Designing a nanobody against a CBM2 domain

The starting design is a 112-residue nanobody that lies across a methionine-rich patch of strands and loops on its target, a CBM2 domain-containing protein from Streptosporangiaceae. The structures and binding changes described here are a computational model's predictions, not observations.

Target sequence: MRLTRFRPGRFEAEVTIENTGAAPLNQWYVQWMMPMGITMTRAWHGMKMQSGPVGMIHAPESSPRLAPGKKASARFTATLKKGEDRPRFTDVTCG

Starting nanobody: EVQLVESGGGLVQAGGSLRLSCVASGIHLNNFVNAWYRQPPGNERDWVATIFGEHTFEADSVKGRFTVSRDNAKNTLYLQMNSLEPEDTATYYCWDFQNGIWGQGTLVTVSS

Predicted starting complex, target first:
Amino acid sequence: MRLTRFRPGRFEAEVTIENTGAAPLNQWYVQWMMPMGITMTRAWHGMKMQSGPVGMIHAPESSPRLAPGKKASARFTATLKKGEDRPRFTDVTCG
Amino acid sequence: EVQLVESGGGLVQAGGSLRLSCVASGIHLNNFVNAWYRQPPGNERDWVATIFGEHTFEADSVKGRFTVSRDNAKNTLYLQMNSLEPEDTATYYCWDFQNGIWGQGTLVTVSS
């Protein structure tokens, strides 16, 4: 994951997943922890989900499969309180 | 087929405690994001608590009173609710983010 744009009260980030295994991933996902008070607002090339400080991007319904050796990328926007520093994304897991 | 079944709801006096269970089948809970939500009568569902790996998070309105946990051997998500208040009256749902499914809900009624 990487932060692609940061402004007071909002940001944009990119999520990339690579299938390093030998079998395809069906309905791939990426999930992470982020500071409280962040709300994901829009996503592209992936389905956003959120539960408290846990953020997620799931494979879009139109393209759920990720073949071995391939990558997928999604982008999302979010809000946070003005005055908060750039968020850190921790405990990133995928599959 | 993936299913989530909540239980443990009921009628309790204010100040009391309940332990809700969510038994999963068709998946293993231990590696996924799972959450409790509640829907007060006539209102929208609100986030209550989330478990992610070994990390747990509770909403500010219930922090210090409610504790989310998971028992991997029983494939069960729990919500320990202490110091219950009438405002906690709701149908409680568990949610699995991997499969995007809800349980059927369990009703908790807290009387004053």

Numbering is sequential along each chain, with no antibody scheme. The binder's CDR2 residues F52, H55 and F57 gather around target M33, while T50 and framework W47 hydrogen-bond to target S51. In CDR1, V33 touches target Q31, V54 and M56. In CDR3, F97 covers target M49, Q50, S51 and M56, and Q98 meets target Y29.

Each step swaps residues in the template, the best binder up to that point, and is compared with it.

Problem 1. What does F97→M/N99→A/G100→I do in CDR3?

Solution. Predicted binding is essentially unchanged, so the template stays. The new I100 reaches target M49 and H58, but M97 lacks the phenylalanine's contact with target S51, and binder V33 loses target M56. Gains and losses may cancel. Position 99 makes no lasting contact in either form.

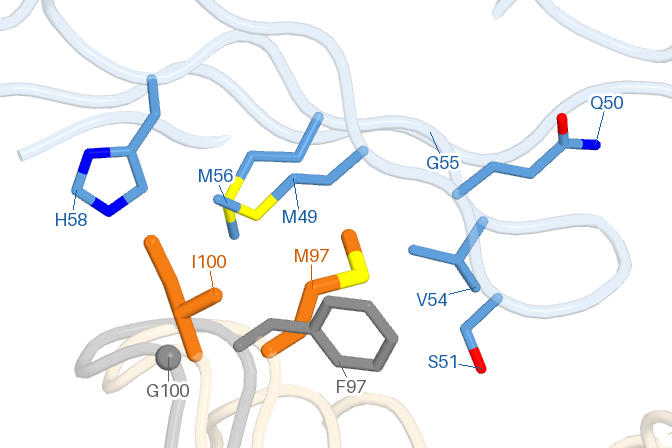
F97→M/G100→I near target M49, M56 and H58, with old side chains gray, new ones orange and target residues blue. Here and below, any dashes link polar atoms that lie close in one sampled model; a bond that most other predictions lack is treated as absent in the text.

Problem 2. How does F52→L/F57→V fare in CDR2?

Solution. The modelled interaction gets weaker. Both rings lay against target M33 and V54, and binder F52 also reached target Q31, W32 and D91. The variant cannot be placed reliably, so lost nonpolar coverage is only a possible cause.

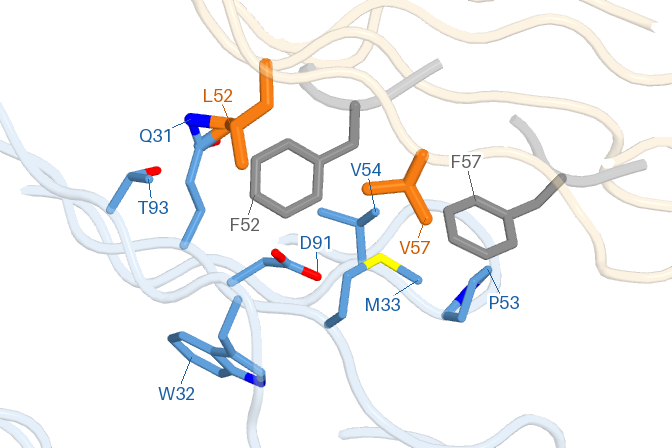
F52→L/F57→V beside target Q31, M33, P53 and V54.

Problem 3. What happens with F97→M/G100→I alone?

Solution. This is predicted to improve binding and becomes the template. M97 keeps all the ring's partners and adds a backbone hydrogen bond to target H58. Where glycine had no side chain, I100 meets target M49 and H58. Binder Y37 also bonds to the backbone of target Q50, although V33 again loses target M56.

Flexible methionine and branched isoleucine plausibly suit this greasy strand surface. Only position 99 differs from step 1, and its lack of contacts leaves the different outcome unexplained.

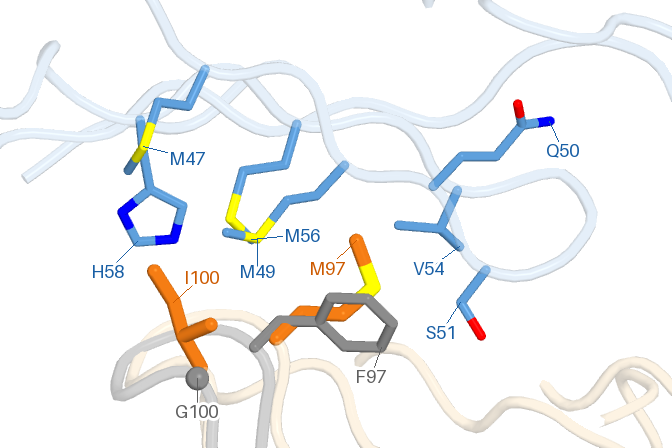
F97→M/G100→I beside target M49, S51, M56 and H58.

Problem 4. What follows from V33→L/F57→W?

Solution. The modelled interaction gets much weaker. Binder V33 touched target V54, and F57 rested on target M33, P53 and V54. Both replacements are larger and might crowd this area, but no dependable placement emerges to show it.

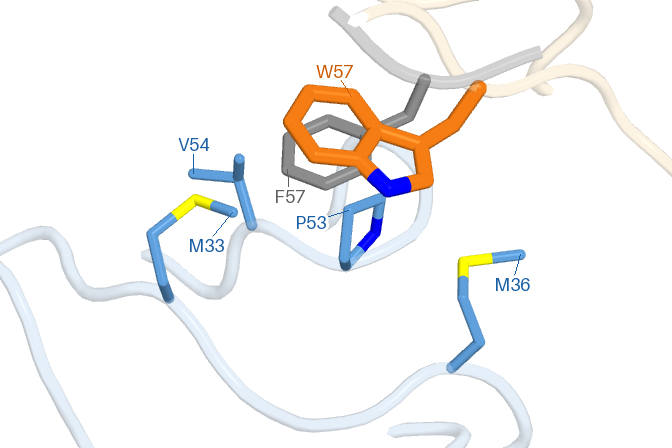
F57→W beside target M33, P53 and V54.

Problem 5. And T50→M/Q98→R?

Solution. The pair is predicted to impair binding, and its position on the target is uncertain. Binder T50 hydrogen-bonded to target S51, which methionine has no hydroxyl to do. Q98 bonded to target Q31 and H58 and touched target Y29 and M56, a fit that the longer, charged arginine may disturb.

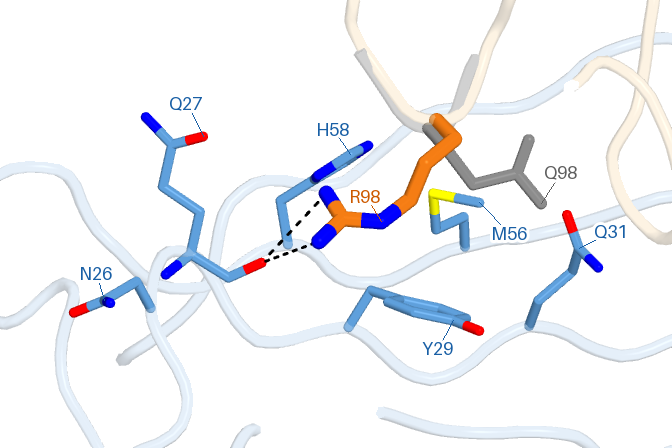
Q98→R beside target Y29, Q31, M56 and H58.

Problem 6. Where does F52→L/M97→Q lead?

Solution. Predicted binding weakens. L52 only grazes target Q31, M33 and V54. Q97 keeps target M49 and M56 and hydrogen-bonds to target S51, but loses the backbone bond to target H58. Binder W95 gains a bond to target S51 while T50 loses one, and H55 leaves target M33. The new polar contacts apparently do not repay the losses.

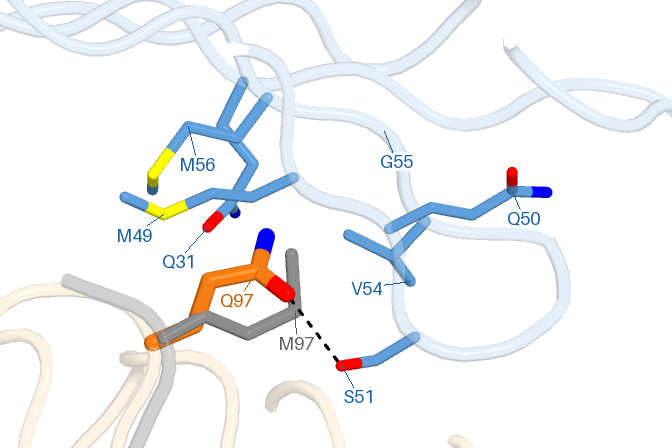
M97→Q beside target M49, S51 and M56.

Problem 7. What comes of F52→I/F57→I/I100→T?

Solution. A large loss of binding is predicted, with no trustworthy arrangement of the complex. The swaps remove both rings beside target M33 and put a smaller, polar residue where I100 met target M49 and H58. Their separate costs are unknown.

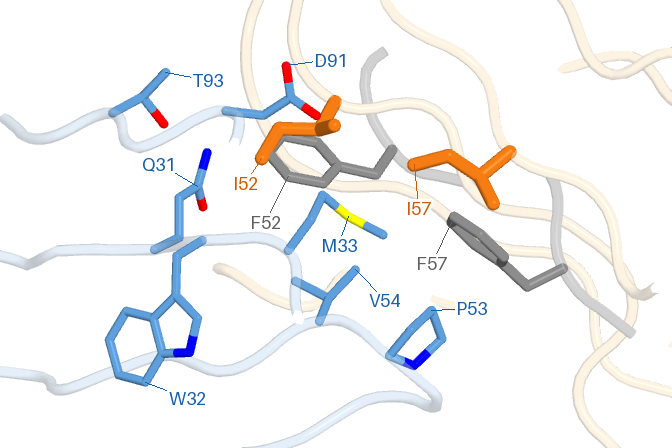
F52→I/F57→I beside target Q31, M33, P53 and V54.

Problem 8. How about F57→L/I100→V?

Solution. The modelled interaction weakens. Both side chains stay nonpolar but shrink, perhaps covering less of target M33 and P53 on one side and target M49 and H58 on the other. The variant's placement is too uncertain to check.

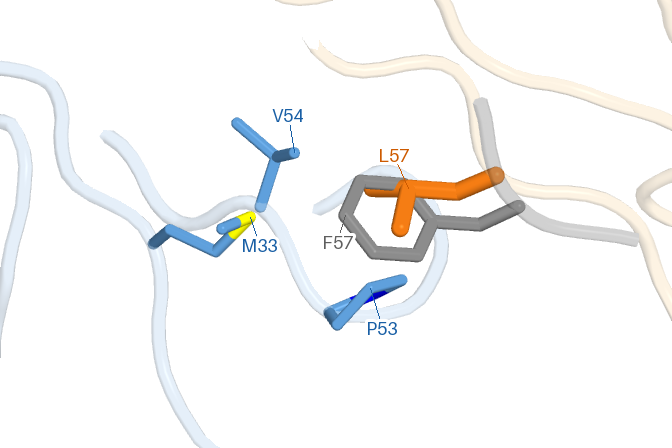
F57→L beside target M33, P53 and V54.

Problem 9. What is the effect of V33→I/F52→L?

Solution. These swaps are predicted to impair binding. Both positions bordered target V54, where one now gains a carbon and the other loses its ring. The model finds no convincing fit, so neither swap can be singled out.

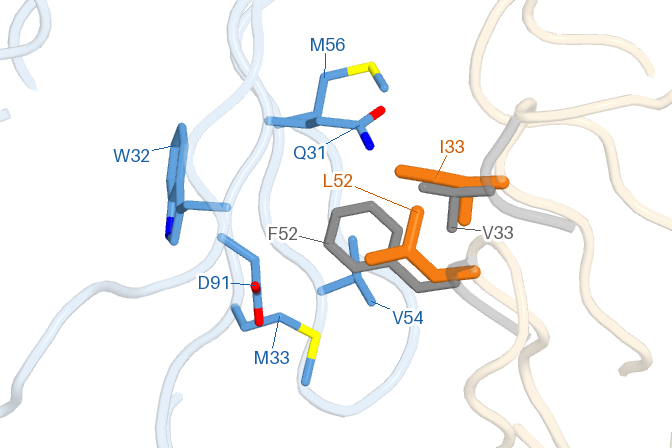
V33→I/F52→L beside target Q31, M33 and V54.

Problem 10. What does F32→H/F52→N bring?

Solution. The modelled interaction gets stronger, and this variant is the new template. Position 32 has no persistent target contact before or after. Of the ring's five partners, N52 keeps only target V54. Binder T50 also loses target V54, and H55 loses target M33.

The contacts do not explain the gain. A small polar residue might suit the shape of CDR2, or H32 might act indirectly. A ring at 52 is evidently dispensable here, which cautions against blaming the earlier losses on its removal alone.

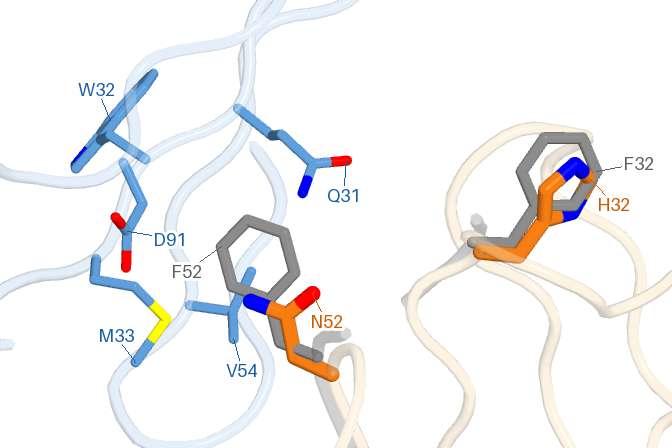
F32→H/F52→N, with target Q31, M33, V54 and D91.

Problem 11. How does the template respond to H55→R/Q98→N?

Solution. Binding is predicted to improve, and both swaps are carried forward. Where H55 had no stable contact, R55 lies along target M33 and forms a salt bridge with target D91. Arginine suits such a spot, with a hydrocarbon stem for the methionine and a positive tip for the acid.

The shorter N98 keeps the hydrogen bond to target Q31 and adds one to target Y29, although binder M97 loses a contact with target V54. Either swap could account for the gain.

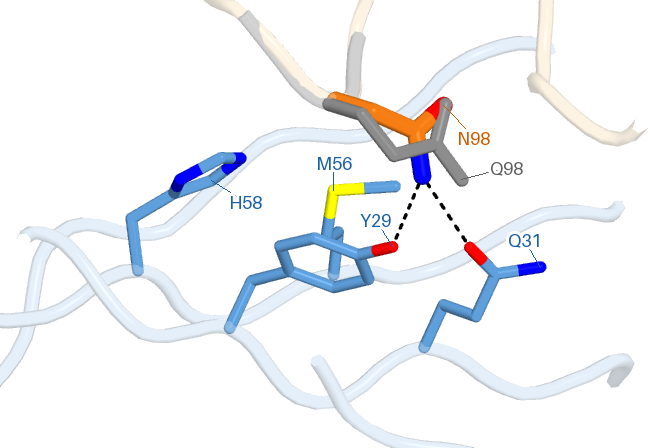
Q98→N beside target Y29 and Q31.

Problem 12. What about N30→S/E58→Y/N99→A?

Solution. The modelled interaction strengthens, making this the template. Binder positions 30 and 99 still make no regular contact, and Y58 merely brushes target M36. Binder M97 regains target V54 as N52 slips from it. These small shifts hardly explain the result, so the effect may be indirect, perhaps through loop shape.

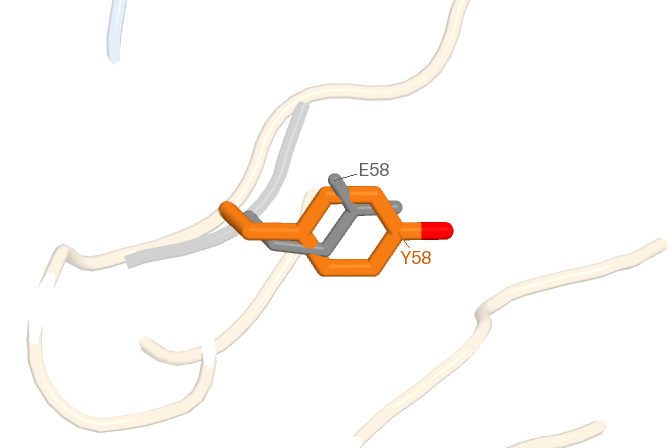
E58→Y, with no target residue near enough to draw.

Problem 13. What results from V33→T/F57→M?

Solution. Predicted binding falls sharply. T33 keeps target V54 and adds a hydrogen bond to target Q31, while M57 keeps target M33 and P53 and adds V54. Binder T50 gains a bond to target S51 as Y37 loses one.

The contacts do not account for so large a drop. Possibly a rigid ring fits better at 57, or a hydroxyl at 33 is costly to bury.

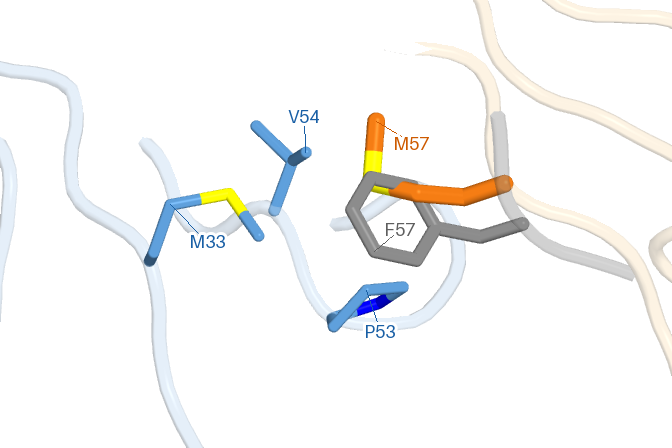
F57→M beside target M33, P53 and V54.

Problem 14. How does V33→L/N98→D turn out?

Solution. It is predicted to impair binding greatly, and the variant has no reliable placement. Leucine adds bulk beside target V54. Aspartate resembles asparagine in shape, but is charged and cannot donate side-chain hydrogen bonds, which may upset the pairing with target Y29 and Q31.

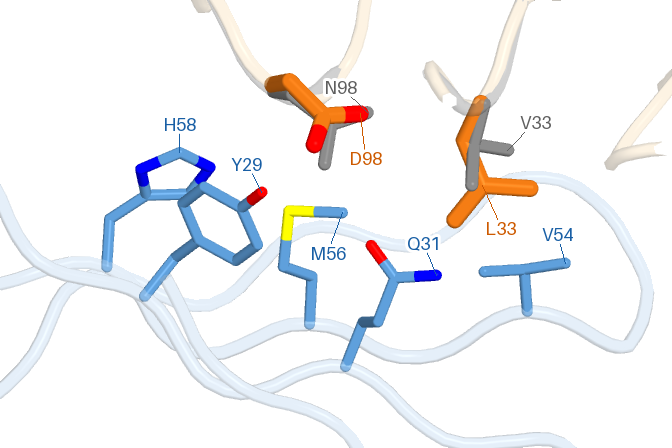
V33→L/N98→D laid onto the earlier design's pose, beside target Y29, Q31 and V54.

Problem 15. What do we get from R55→K/F57→L/I100→V?

Solution. The modelled interaction becomes far weaker. K55 keeps the salt bridge to target D91 but loses target M33. L57 still meets target M33 and P53, and V100 still meets target M49 and H58. All three side chains are smaller, so they may cover less surface even where the partners stay the same.

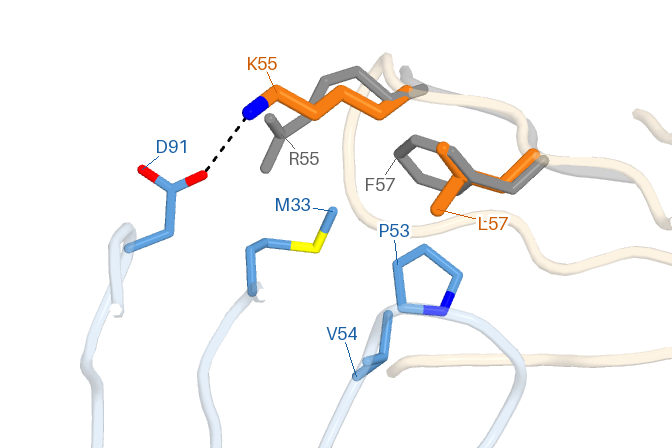
R55→K/F57→L beside target M33, P53 and D91.

Problem 16. And what of M97→A/N98→H?

Solution. This is predicted to impair binding severely. A97 retains the backbone bond to target H58 but gives up target M49, Q50, S51, V54 and M56. H98 still bonds to target Q31 and now touches target M56, but loses the bond to target Y29. Binder N52 regains target V54, probably poor compensation for the space the methionine leaves.

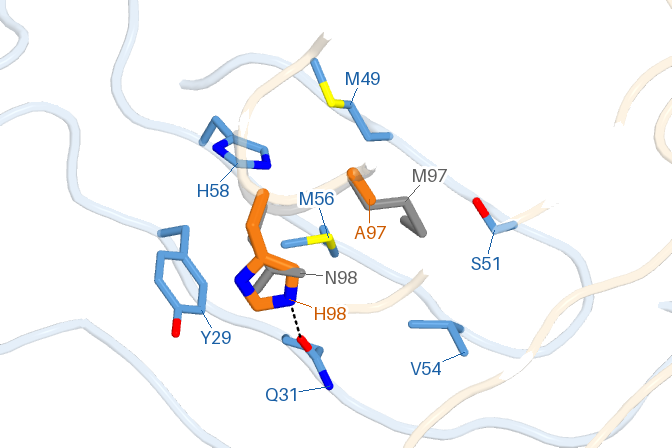
M97→A/N98→H beside target Y29, Q31, M49 and M56.

Problem 17. What happens with T50→Y/N52→Q/M97→N?

Solution. Predicted binding is much weaker, and the complex is poorly defined. A bulky ring replaces the threonine bonded to the backbone of target S51, and the lightly engaged residue 52 grows longer. A short amide replaces the methionine that spanned target M49 to M56. Crowding and lost nonpolar contact are both plausible.

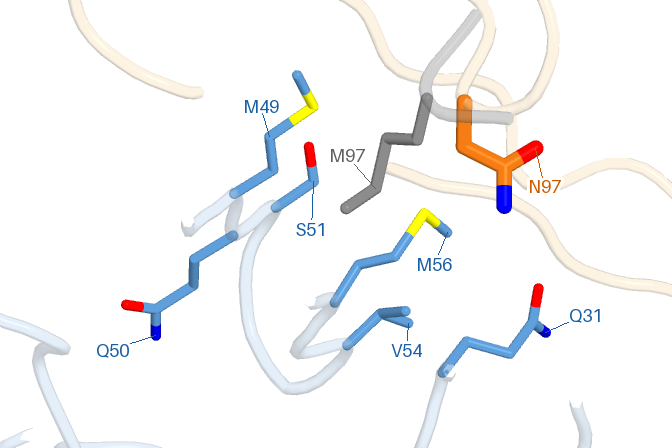
M97→N laid onto the earlier design's pose, beside target M49, V54 and M56.

Problem 18. How does T50→L/N52→D compare?

Solution. The modelled interaction gets weaker. L50 touches target S51 and V54 but cannot make threonine's bond to the backbone of target S51, and binder W47 loses contact with that serine too. D52 only skims target Q31 and M33. The missing bond may matter, as may a negative charge in the vicinity of target D91.

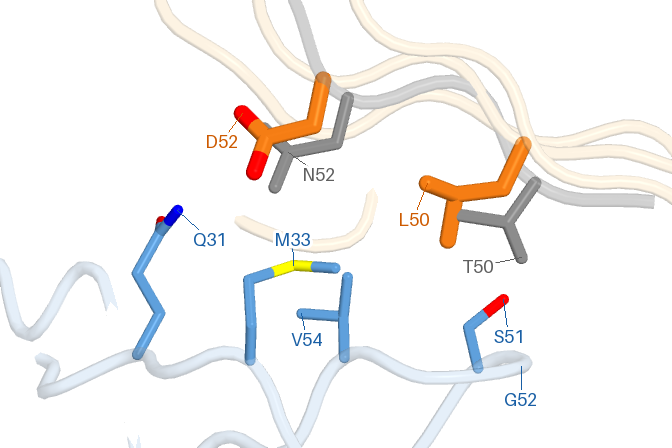
T50→L/N52→D beside target Q31, M33, S51 and V54.

Problem 19. What does M97→I/I100→F do?

Solution. A steep drop in binding is predicted. I97 keeps target M49, Q50, M56 and the backbone bond to target H58, but misses target S51 and V54. F100 keeps target M49 and loses H58. Binder Y37 loses its bond to target S51 while T50 gains one. Both replacements are hydrophobic, which suggests that shape and reach matter here too.

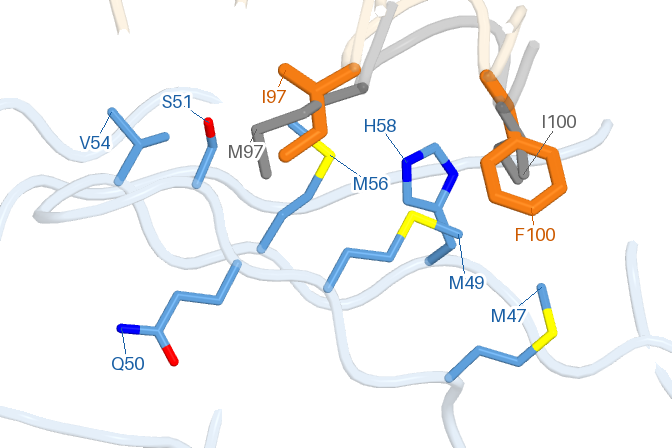
M97→I/I100→F beside target M49, S51, V54 and H58.

The best design overall comes from step 12 and combines the swaps of steps 3, 10, 11 and 12. It is predicted to bind far better than the start, with a confidently modelled interface.

Final nanobody: EVQLVESGGGLVQAGGSLRLSCVASGIHLSNHVNAWYRQPPGNERDWVATINGERTFYADSVKGRFTVSRDNAKNTLYLQMNSLEPEDTATYYCWDMNAIIWGQGTLVTVSS

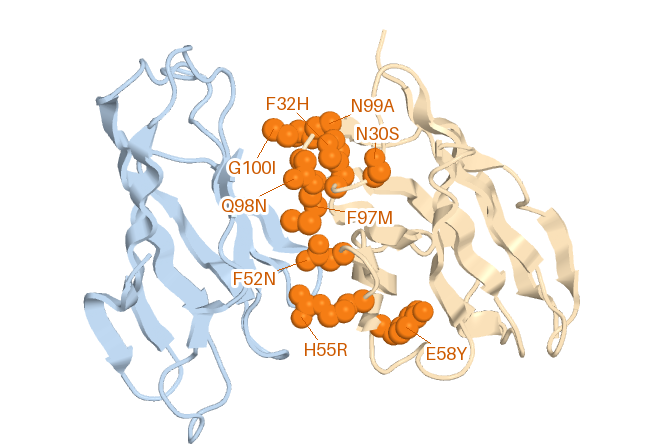
The whole final complex, with the target pale blue, the binder pale orange and side chains that differ from the start as orange spheres.

What does this target want from a binder? Since swaps always came in groups, preferences at single positions are inferences. The predictions favor nonpolar cover for the target's methionines: a long, flexible M97 across target M49, V54 and M56, with I100 against target M49 and H58 and W95 alongside. F57 covers target M33 and P53, W47 covers target M36 and the turn from S51 to P53, and a compact V33 meets target V54.

They also favor well-placed polar groups. Binder Y37 and T50 hydrogen-bond around target Q50 and S51, a short neutral N98 bonds to target Y29 and Q31, and R55 both covers target M33 and pairs with target D91. A small neutral N52 is accommodated despite making little contact.

The predictions argue against replacing V33, T50 or F57, shortening or branching M97, resizing I100, and putting acids at 52 or 98. Keeping the same contact partners is no guarantee of keeping predicted affinity, so a side chain should be chosen for its shape as well as its chemistry.